# Substitutions in a minibinder against a universal stress protein

The starting design is a 90-residue minibinder that lays one strand alongside a strand of its target, a universal stress protein family member from Micrococcales, and rests a helix against a nearby target loop.

Target sequence: MTIVVGYVPRREGLAALDAALAEAERARERLVVVNAVMAGERRDLADPRDVASLCRRLAEIGVPYELVQPSRGRSAAEELLAAVAEHRARLVVVGLRASQPLGSHPRSTVRQVLTEVGCDVLAVRPAVS

Starting binder: MSEEARELARRLAEIVRRELPVEEVELRAPGDDGMPSKDQEYVGADFPRRSTMEQLDRALDAIQRELGVEIALLFRKGRVLIMAARPPRR

A model of the two together, with the target as the first chain:
């Protein structure tokens, strides 16, 4: 079975990745990591050092994985939905910003995924320091 | 499950019942199916998905304010599981 995670190089993205890794290791499942910072029309703003750091981290995990670097100008939500459909994922994992309400941003990645995805969703809200 | 975890689960369920339009709240313990990891002392409140996102936001805020916990939400077909973990001991 496959778990999809939306990664961004921020606290909520790292928290989501940690949760997805823990679940993939526990369940002995394959992980698909969507680098959401590469999504949309602004993918040229991605920091190559962050991508290298992500790759180094993924090389240390004990489960099969795939890293998706979006290139089609689709939104992060669209890329996550596409990855879930392509890989027939049972779970998609996303991060929540500590100060960003679920209900106030109808076009947010999390809101769109919750509305449209056909599998379970795990949303992770990191601890406030 | 430890007595501290049991108390946290009870308090979590009380907040959920107070803030959301649900009467049936099932408690979840570490290691139950659907819980993120057996290595953390996550407890959970599992209930039918009948709330608006605004209602969920209010419940999450109340949980963090009153309990001082980390939160994860698992959305499943027709159900929501709110999970809370105690801060690490020091």
């Amino acid at each position: 079975m496959t778990i999809v995670v939306g990664y961004v190089p921020r606290r909520e993205g790292l928290a989501a990745l940690d949760a997805a890794l823990a679940e993939a290791e526990r369940a002995r499942e394959r992980l698909v990591v969507v680098n959401a910072v590469m999504a949309g029309e602004r993918r040229d703003l991605a920091d190559p050092r962050d991508v290298a750091s992500l790759c180094r981290r993924l090389a240390e995990i004990g489960v099969p994985y795939e890293l998706v670097q979006p290139s089609r100008g689709r939104s992060a939500a669209e890329e996550l939905l596409a990855a879930v459909a392509e890989h027939r994922a049972r779970l998609v994992v996303v991060g929540l910003r500590a100060s960003q309400p679920l209900g106030s941003h109808p076009r947010s990645t999390v809101r769109q995924v919750l509305t449209e995805v056909g599998c379970d969703v795990l949303a992770v809200r990191p601890a406030v320091s | 499950m430890s007595e501290e975890a049991r108390e946290l689960a009870r308090r979590l369920a009380e907040i959920v019942r107070r803030e959301l339009p649900v009467e049936e709240v099932e408690l979840r313990a570490p290691g139950d199916d659907g819980m993120p990891s057996k290595d953390q002392e996550y407890v959970g409140a599992d209930f039918p998905r009948r709330s608006t996102m605004e209602q969920l936001d209010r419940a999450l805020d109340a949980i963090q304010r009153e309990l001082g916990v980390e939160i994860a939400l698992l959305f499943r077909k027709g159900r929501v599981l709110i999970m809370a973990a105690r801060p690490p001991r020091r």

On strand 3 of the binder, Ile71, Leu73 and Phe75 make backbone hydrogen bonds with target Arg125, Ala123 and Val121, respectively. From helix 2, binder Met53 and Asp57 meet the target loop around Leu102, while binder Asp61 and Gln64 engage target Arg125. All the structures and effects described here are predicted by a model, and none has been checked by experiment.

Each trial makes a substitution in the template, meaning the best design so far, and is judged against it.

## Trial 1: E54L

Binder Glu54, on helix 2, only grazes target Gly103. With leucine in its place, predicted affinity is essentially unchanged, and the template stays. Leu54 is just as marginal a neighbour of Gly103, although binder Leu60 now reaches target Arg125. A hydrophobic side chain probably finds little to bury here.

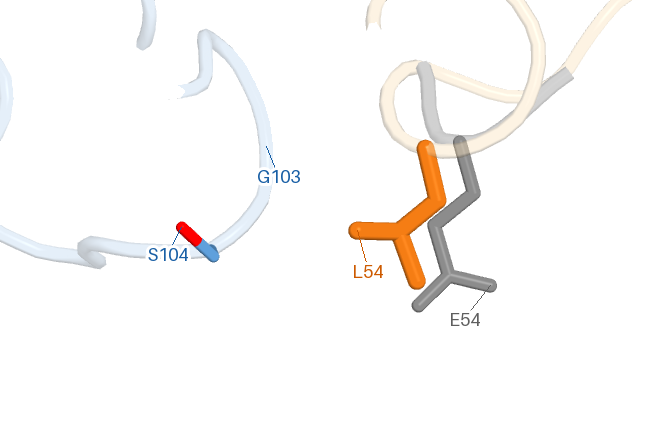
E54L beside target Gly103 and Ser104, with the old side chain gray, the new one orange and target residues blue. Throughout, dashed lines are the polar contacts of just the one model drawn; a bond that most other predictions lack is treated as absent in the text.

## Trial 2: L73V

Binder Leu73 sits within strand 3, its backbone paired with target Ala123. The modelled interface improves with valine, and L73V enters the template. The backbone bond persists, and binder Gln64 picks up a contact with target Val128. Beta-branched residues favor an extended backbone, so valine may help by steadying the strand in its pairing conformation.

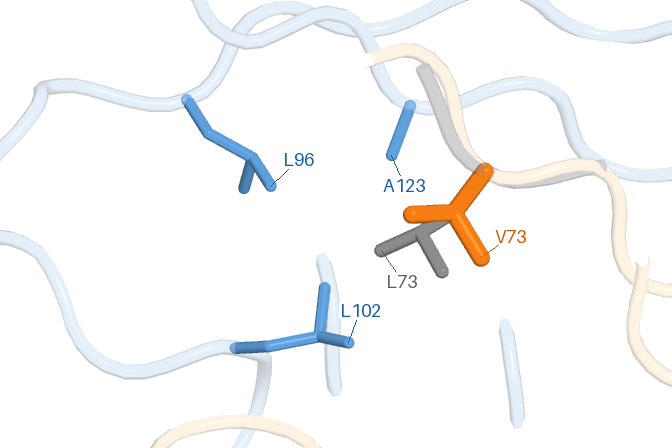
L73V with target Leu96, Leu102 and Ala123.

## Trial 3: I71M

On the same strand, binder Ile71 pairs through its backbone with target Arg125. Methionine brings neither a predicted gain nor a loss, so isoleucine stays. Met71 keeps the pairing and also leans on Arg125, while binder Met53 adds a contact with target Gly103. The extra packing may be offset by having a more flexible, unbranched side chain.

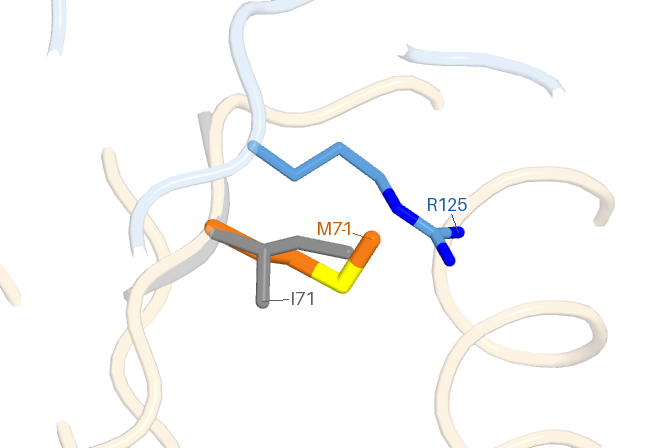
I71M next to target Arg125.

## Trial 4: D57Y

Binder Asp57, on helix 2, lies against target Pro101 and Leu102 and hydrogen-bonds to the Leu102 backbone. By the model, the tyrosine variant is about as likely to bind, and it is not adopted. Tyr57 gives up those contacts and settles against target Gln100. Aspartate suits a loop's exposed amide groups, but the ring's broader surface may compensate.

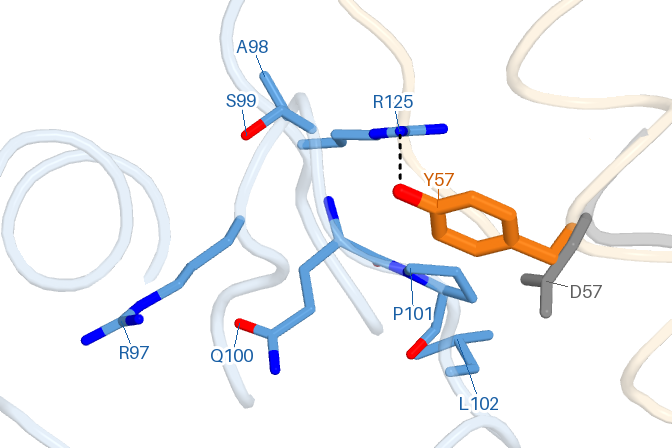
D57Y with target residues Arg97 through Leu102, and Arg125.

## Trial 5: R76K

Binder Arg76, on strand 3, rests against target Asp120. Predicted affinity holds level with lysine, and the template keeps arginine. Lys76 makes the same contact with the same positive charge, which suggests that the guanidinium group has no special role here.

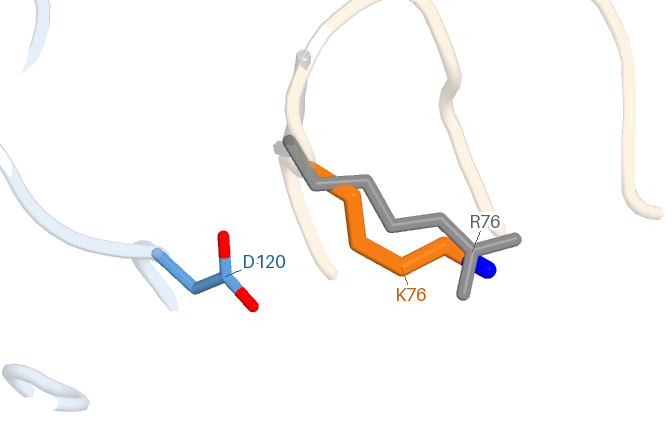
R76K beside target Asp120.

## Trial 6: I71E

This substitution puts a charge at binder Ile71, whose backbone bonds to target Arg125. The result is a large predicted loss, and isoleucine is retained. Glu71 only brushes target Val124 and Arg125, and the binder sits differently. The backbone bond to Arg125 goes, as do the pairing of binder Val73 with target Ala123 and the contact of binder Leu74 with target Leu122.

New contacts, including a backbone bond from binder Glu70 to target Ala127, do not make up for this. Since methionine is tolerated, the likely requirement is hydrophobic character. A carboxylate is costly to shield from water and may unsettle the strand.

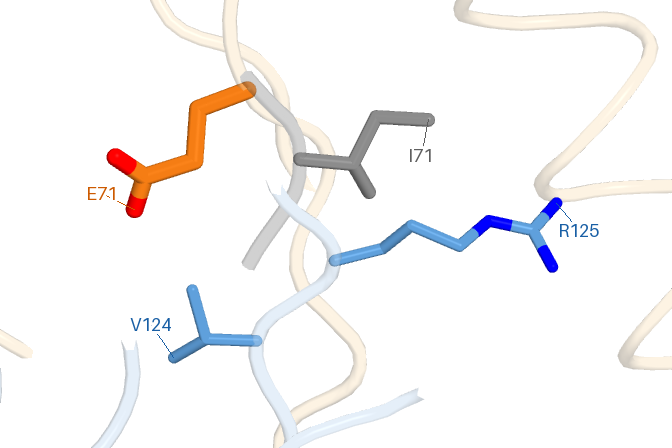
I71E with target Val124 and Arg125.

## Trial 7: Y42W

Binder Tyr42 lies in a loop and has no persistent contact with the target. Predicted affinity rises with tryptophan, so Y42W joins L73V in the template. Trp42 also stays clear of the target, but binder Glu70 now lies against target Pro126 and Ala127. The larger ring might improve the binder's internal packing, though the contacts offer no direct explanation.

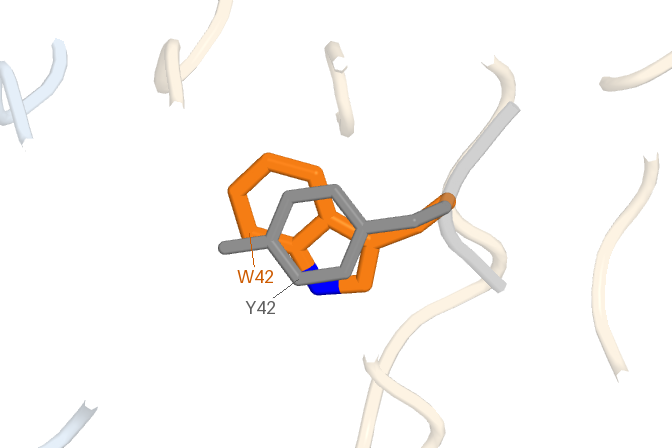
Y42W, with no target residue near enough to be drawn.

## Trial 8: Q64E

Binder Gln64, on helix 2, touches target Arg125 and Val128 and hydrogen-bonds to the backbone of target Pro126. The modelled interface is no better or worse with glutamate, and the template stands. Glu64 forms a salt bridge with Arg125 and still touches Val128, but the bond to Pro126 is gone. This looks like an even exchange of polar interactions.

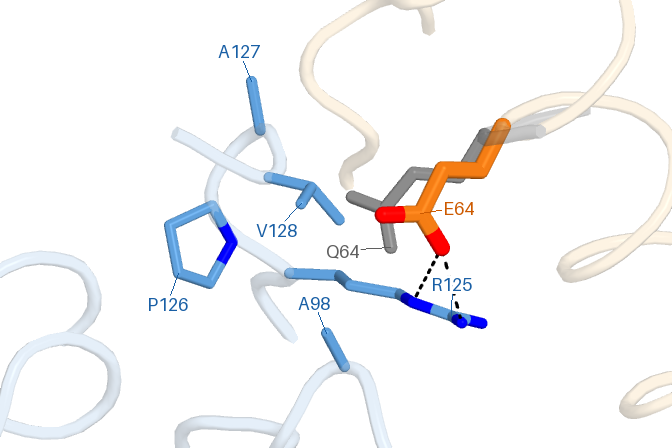
Q64E with target Ala98 and Arg125 through Val128.

## Trial 9: R76H

Histidine replaces binder Arg76, the strand residue lying against target Asp120. There is no appreciable predicted gain, and arginine remains. His76 keeps the contact and adds a hydrogen bond to Asp120, while binder Glu70 loses touch with target Ala127. Histidine is mostly neutral at physiological pH, so a full positive charge seems unnecessary here.

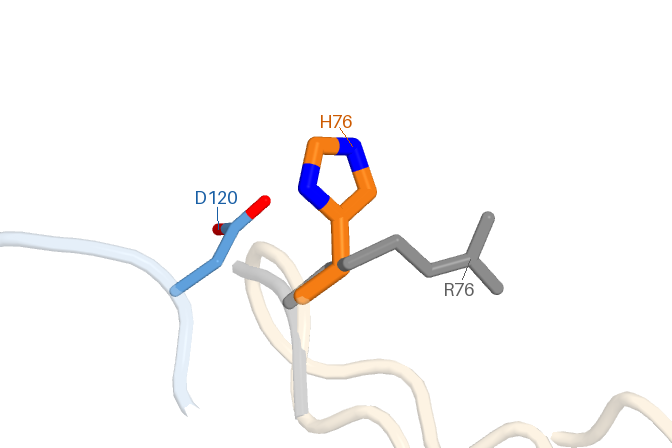
R76H next to target Asp120.

## Trial 10: E70D

Binder Glu70, on strand 3, lies against target Pro126 and Ala127. Shortening it to aspartate gives a predicted gain, and the template becomes L73V+Y42W+E70D. Asp70 stays against Pro126 and hydrogen-bonds to the Ala127 backbone. Elsewhere, binder Asp33 forms a salt bridge with target Arg26 and binder Gln64 bonds to the backbone of target Arg125, while losses include a salt bridge from binder Glu54 to target Arg111.

The shorter side chain may place its carboxylate well for the target backbone with less flexibility to give up, though the more distant changes could also contribute.

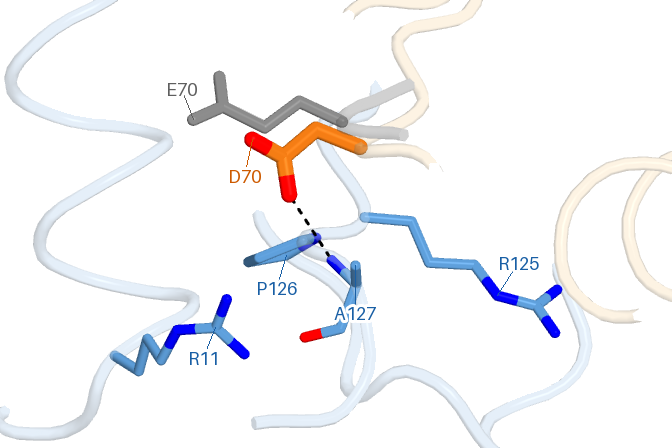
E70D with target Arg11, Arg125, Pro126 and Ala127.

## Trial 11: F75V

Binder Phe75, on strand 3, nestles among target Leu102, Leu114 and Val121 and pairs with the Val121 backbone. Valine leaves predicted affinity about where it was and is not carried forward. Val75 retains the backbone bond, but its packing is limited to Leu114. Valine's preference for strands may offset its poorer coverage of this hydrophobic patch.

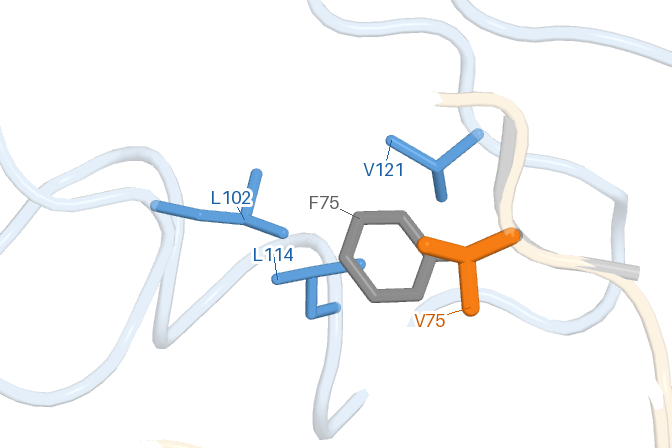
F75V among target Leu102, Leu114 and Val121.

## Trial 12: Q64S

In the current template, binder Gln64 rests on target Arg125, hydrogen-bonds to it, and also bonds to the backbones of Arg125 and Pro126. The model finds the serine variant about as likely to bind, so glutamine stays. Ser64 loses these interactions and merely skims target Val128, while binder Pro87 gains a contact with target Ala127. The glutamine's hydrogen bonds may be worth little overall because water can replace them.

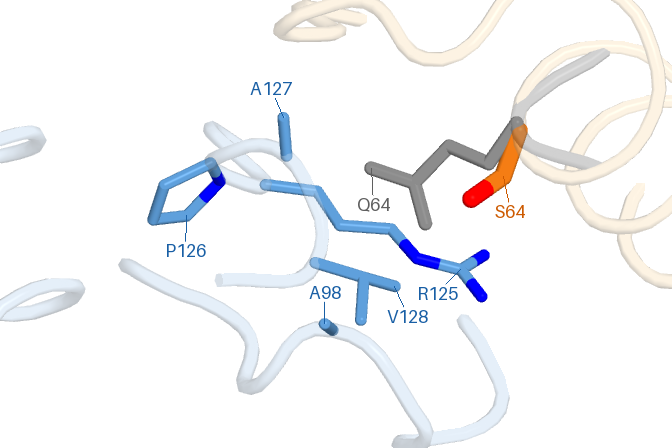
Q64S near target Ala98 and Arg125 through Val128.

## Trial 13: E54R

This substitution reverses the charge of binder Glu54, which now has only a glancing contact with target Ser104. Predicted affinity hardly moves, and the template is unchanged. Arg54 finds no lasting partner on the target, and contacts reshuffle around target Arg125, with binder Gln64 losing its bonds to the target backbone. Together with the leucine result, this suggests that position 54 is peripheral.

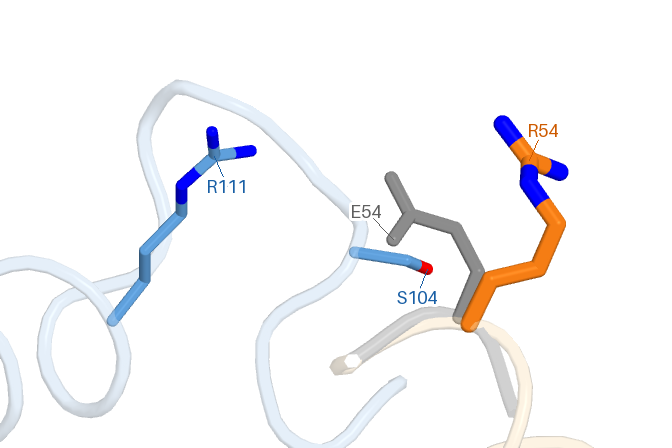
E54R with target Ser104 and Arg111.

## Trial 14: Q64E

Glutamate is tried again at binder Gln64, now in a template containing Asp70, where the glutamine bonds to target Arg125 and Pro126. The modelled interface again comes out level, and glutamine is kept. Glu64 forms a salt bridge with Arg125 and hydrogen-bonds to target Ser99, but binder Asp57 loses its bonds to target Ser104. The gains and losses plausibly cancel.

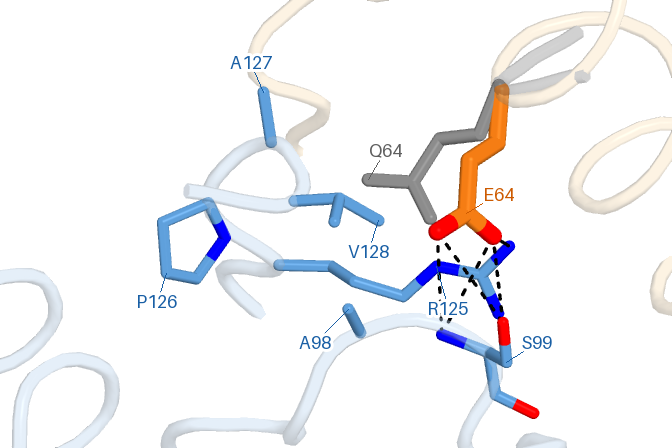
Q64E with target Ala98, Ser99 and Arg125 through Val128.

## Trial 15: R49Q

Binder Arg49 is a loop residue with no regular partner on the target. Glutamine makes no real difference to predicted affinity and is not adopted. Gln49 likewise stays out of the interface, although binder Met53 loses contact with target Leu114. The charge at this position appears to matter little.

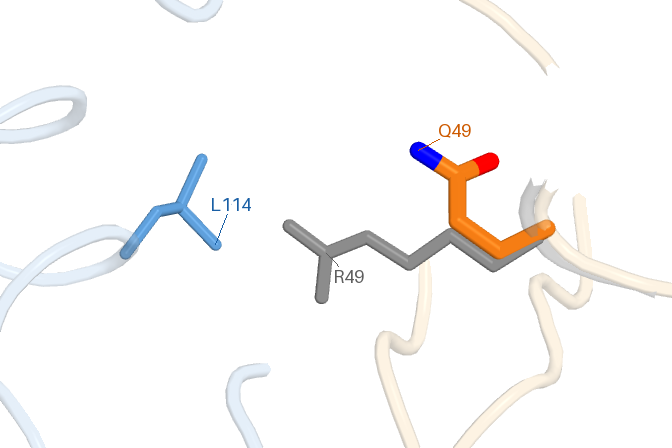
R49Q with target Leu114.

## Trial 16: D70M

Binder Asp70 touches target Pro126 and hydrogen-bonds to the backbone of target Ala127. With methionine the modelled interface deteriorates, so aspartate stays. Met70 lies against Ala127 without the hydrogen bond. The salt bridge from binder Asp33 to target Arg26 also disappears, along with the bond from binder Gln64 to the target Arg125 backbone. These interactions arrive with aspartate and leave with it, supporting the idea that a short polar side chain here helps seat the binder.

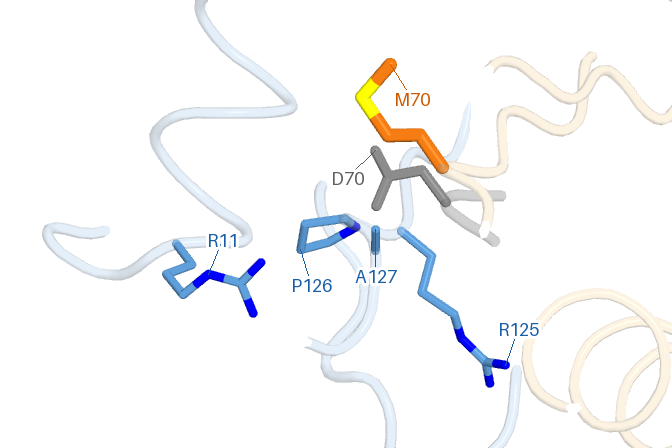
D70M with target Arg11, Arg125, Pro126 and Ala127.

## Trial 17: L60I

Binder Leu60, on helix 2, presses against target Leu102. Its isomer isoleucine yields much the same predicted affinity, and the template keeps leucine. Ile60 still meets Leu102 and also reaches target Arg125, while binder Gln64 loses its packing against that arginine. Either aliphatic shape seems adequate to cover Leu102.

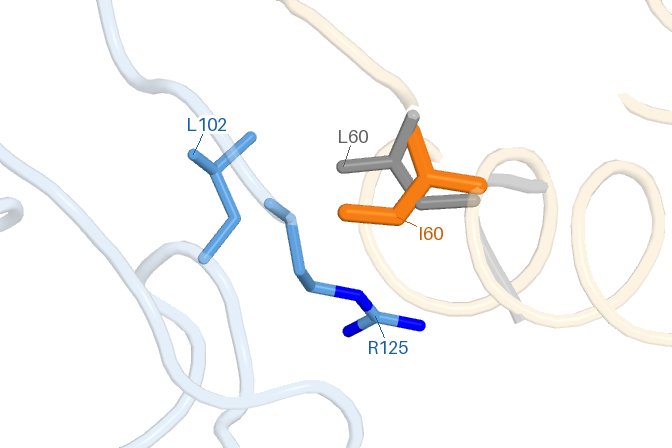
L60I beside target Leu102 and Arg125.

## Trial 18: M53L

From helix 2, binder Met53 spans target Leu102, Gly103 and Leu114. Leucine leaves the design about as likely to bind, by the model, and methionine remains. Leu53 holds Gly103 and Leu114 but lets go of Leu102. That probably costs little because other binder side chains already surround Leu102.

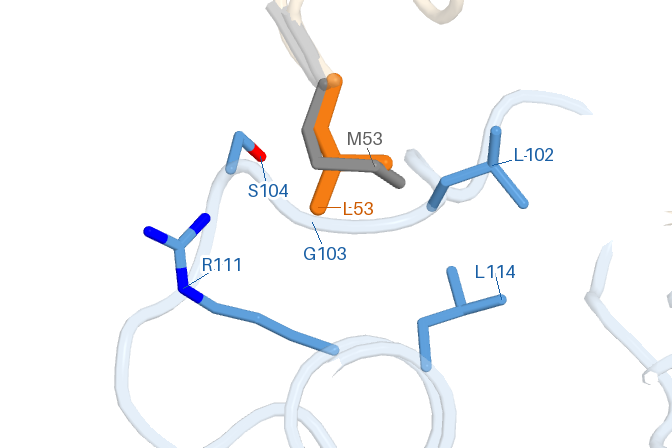
M53L with target Leu102, Gly103, Ser104, Arg111 and Leu114.

## Trial 19: F75I

Isoleucine replaces binder Phe75, which contacts target Leu102, Leu114 and Val121. No clear predicted gain or loss follows, and phenylalanine stays. Like valine, Ile75 keeps the backbone bond to Val121 and the contact with Leu114. Both variants suggest that a hydrophobic residue suited to a strand is enough, with or without an aromatic ring.

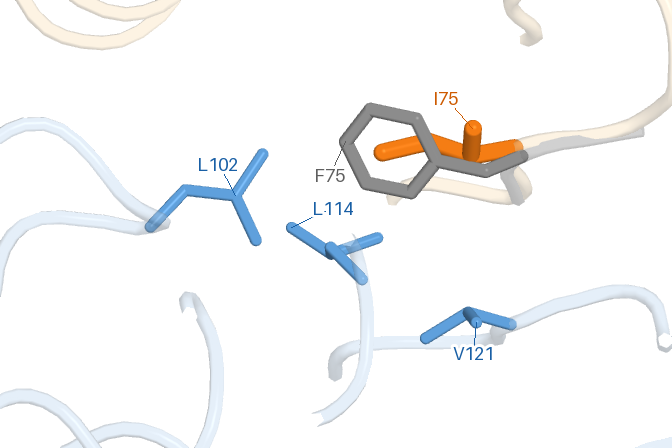
F75I among target Leu102, Leu114 and Val121.

## L73V+Y42W+E70D and what the target wants

The best design overall carries L73V+Y42W+E70D, a large predicted gain over the starting design.

Final binder: MSEEARELARRLAEIVRRELPVEEVELRAPGDDGMPSKDQEWVGADFPRRSTMEQLDRALDAIQRELGVDIAVLFRKGRVLIMAARPPRR

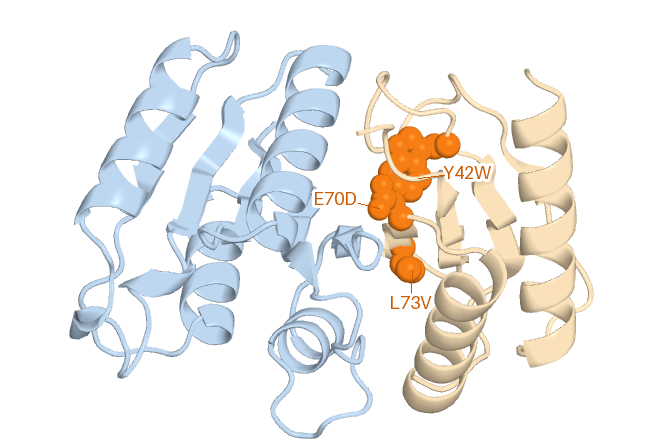
The final complex, with the target pale blue, the binder pale orange and the side chains that differ from the start as orange spheres.

The predictions favor a binder whose strand stays paired with target Val121, Ala123 and Arg125, through binder positions 75, 73 and 71. Although these are backbone bonds, the side chains matter. Position 71 accepts isoleucine or methionine, position 73 does better with valine than leucine, and position 75 takes phenylalanine, valine or isoleucine against target Leu114. At binder position 70, aspartate bonded to the target Ala127 backbone is preferred to glutamate or methionine. Away from the interface, tryptophan is favored over tyrosine at binder position 42, for reasons that remain unclear.

Helix 2 supplies most of the remaining modelled interface. Binder Met53, Leu56 and Leu60 give target Leu102 a hydrophobic cover, and the conservative substitutions tried at 53 and 60 are tolerated. Binder Asp61 and the loop residue Asp33 form salt bridges with target Arg125 and Arg26, respectively, though neither aspartate is varied here. Binder positions 49, 54, 57, 64 and 76 accept the alternatives tried without benefit, even when a new hydrogen bond or salt bridge appears.

The predictions argue against replacing binder Asp70 with a long hydrophobic side chain such as methionine and, most strongly, against putting glutamate at binder position 71, where it disrupts the modelled strand pairing.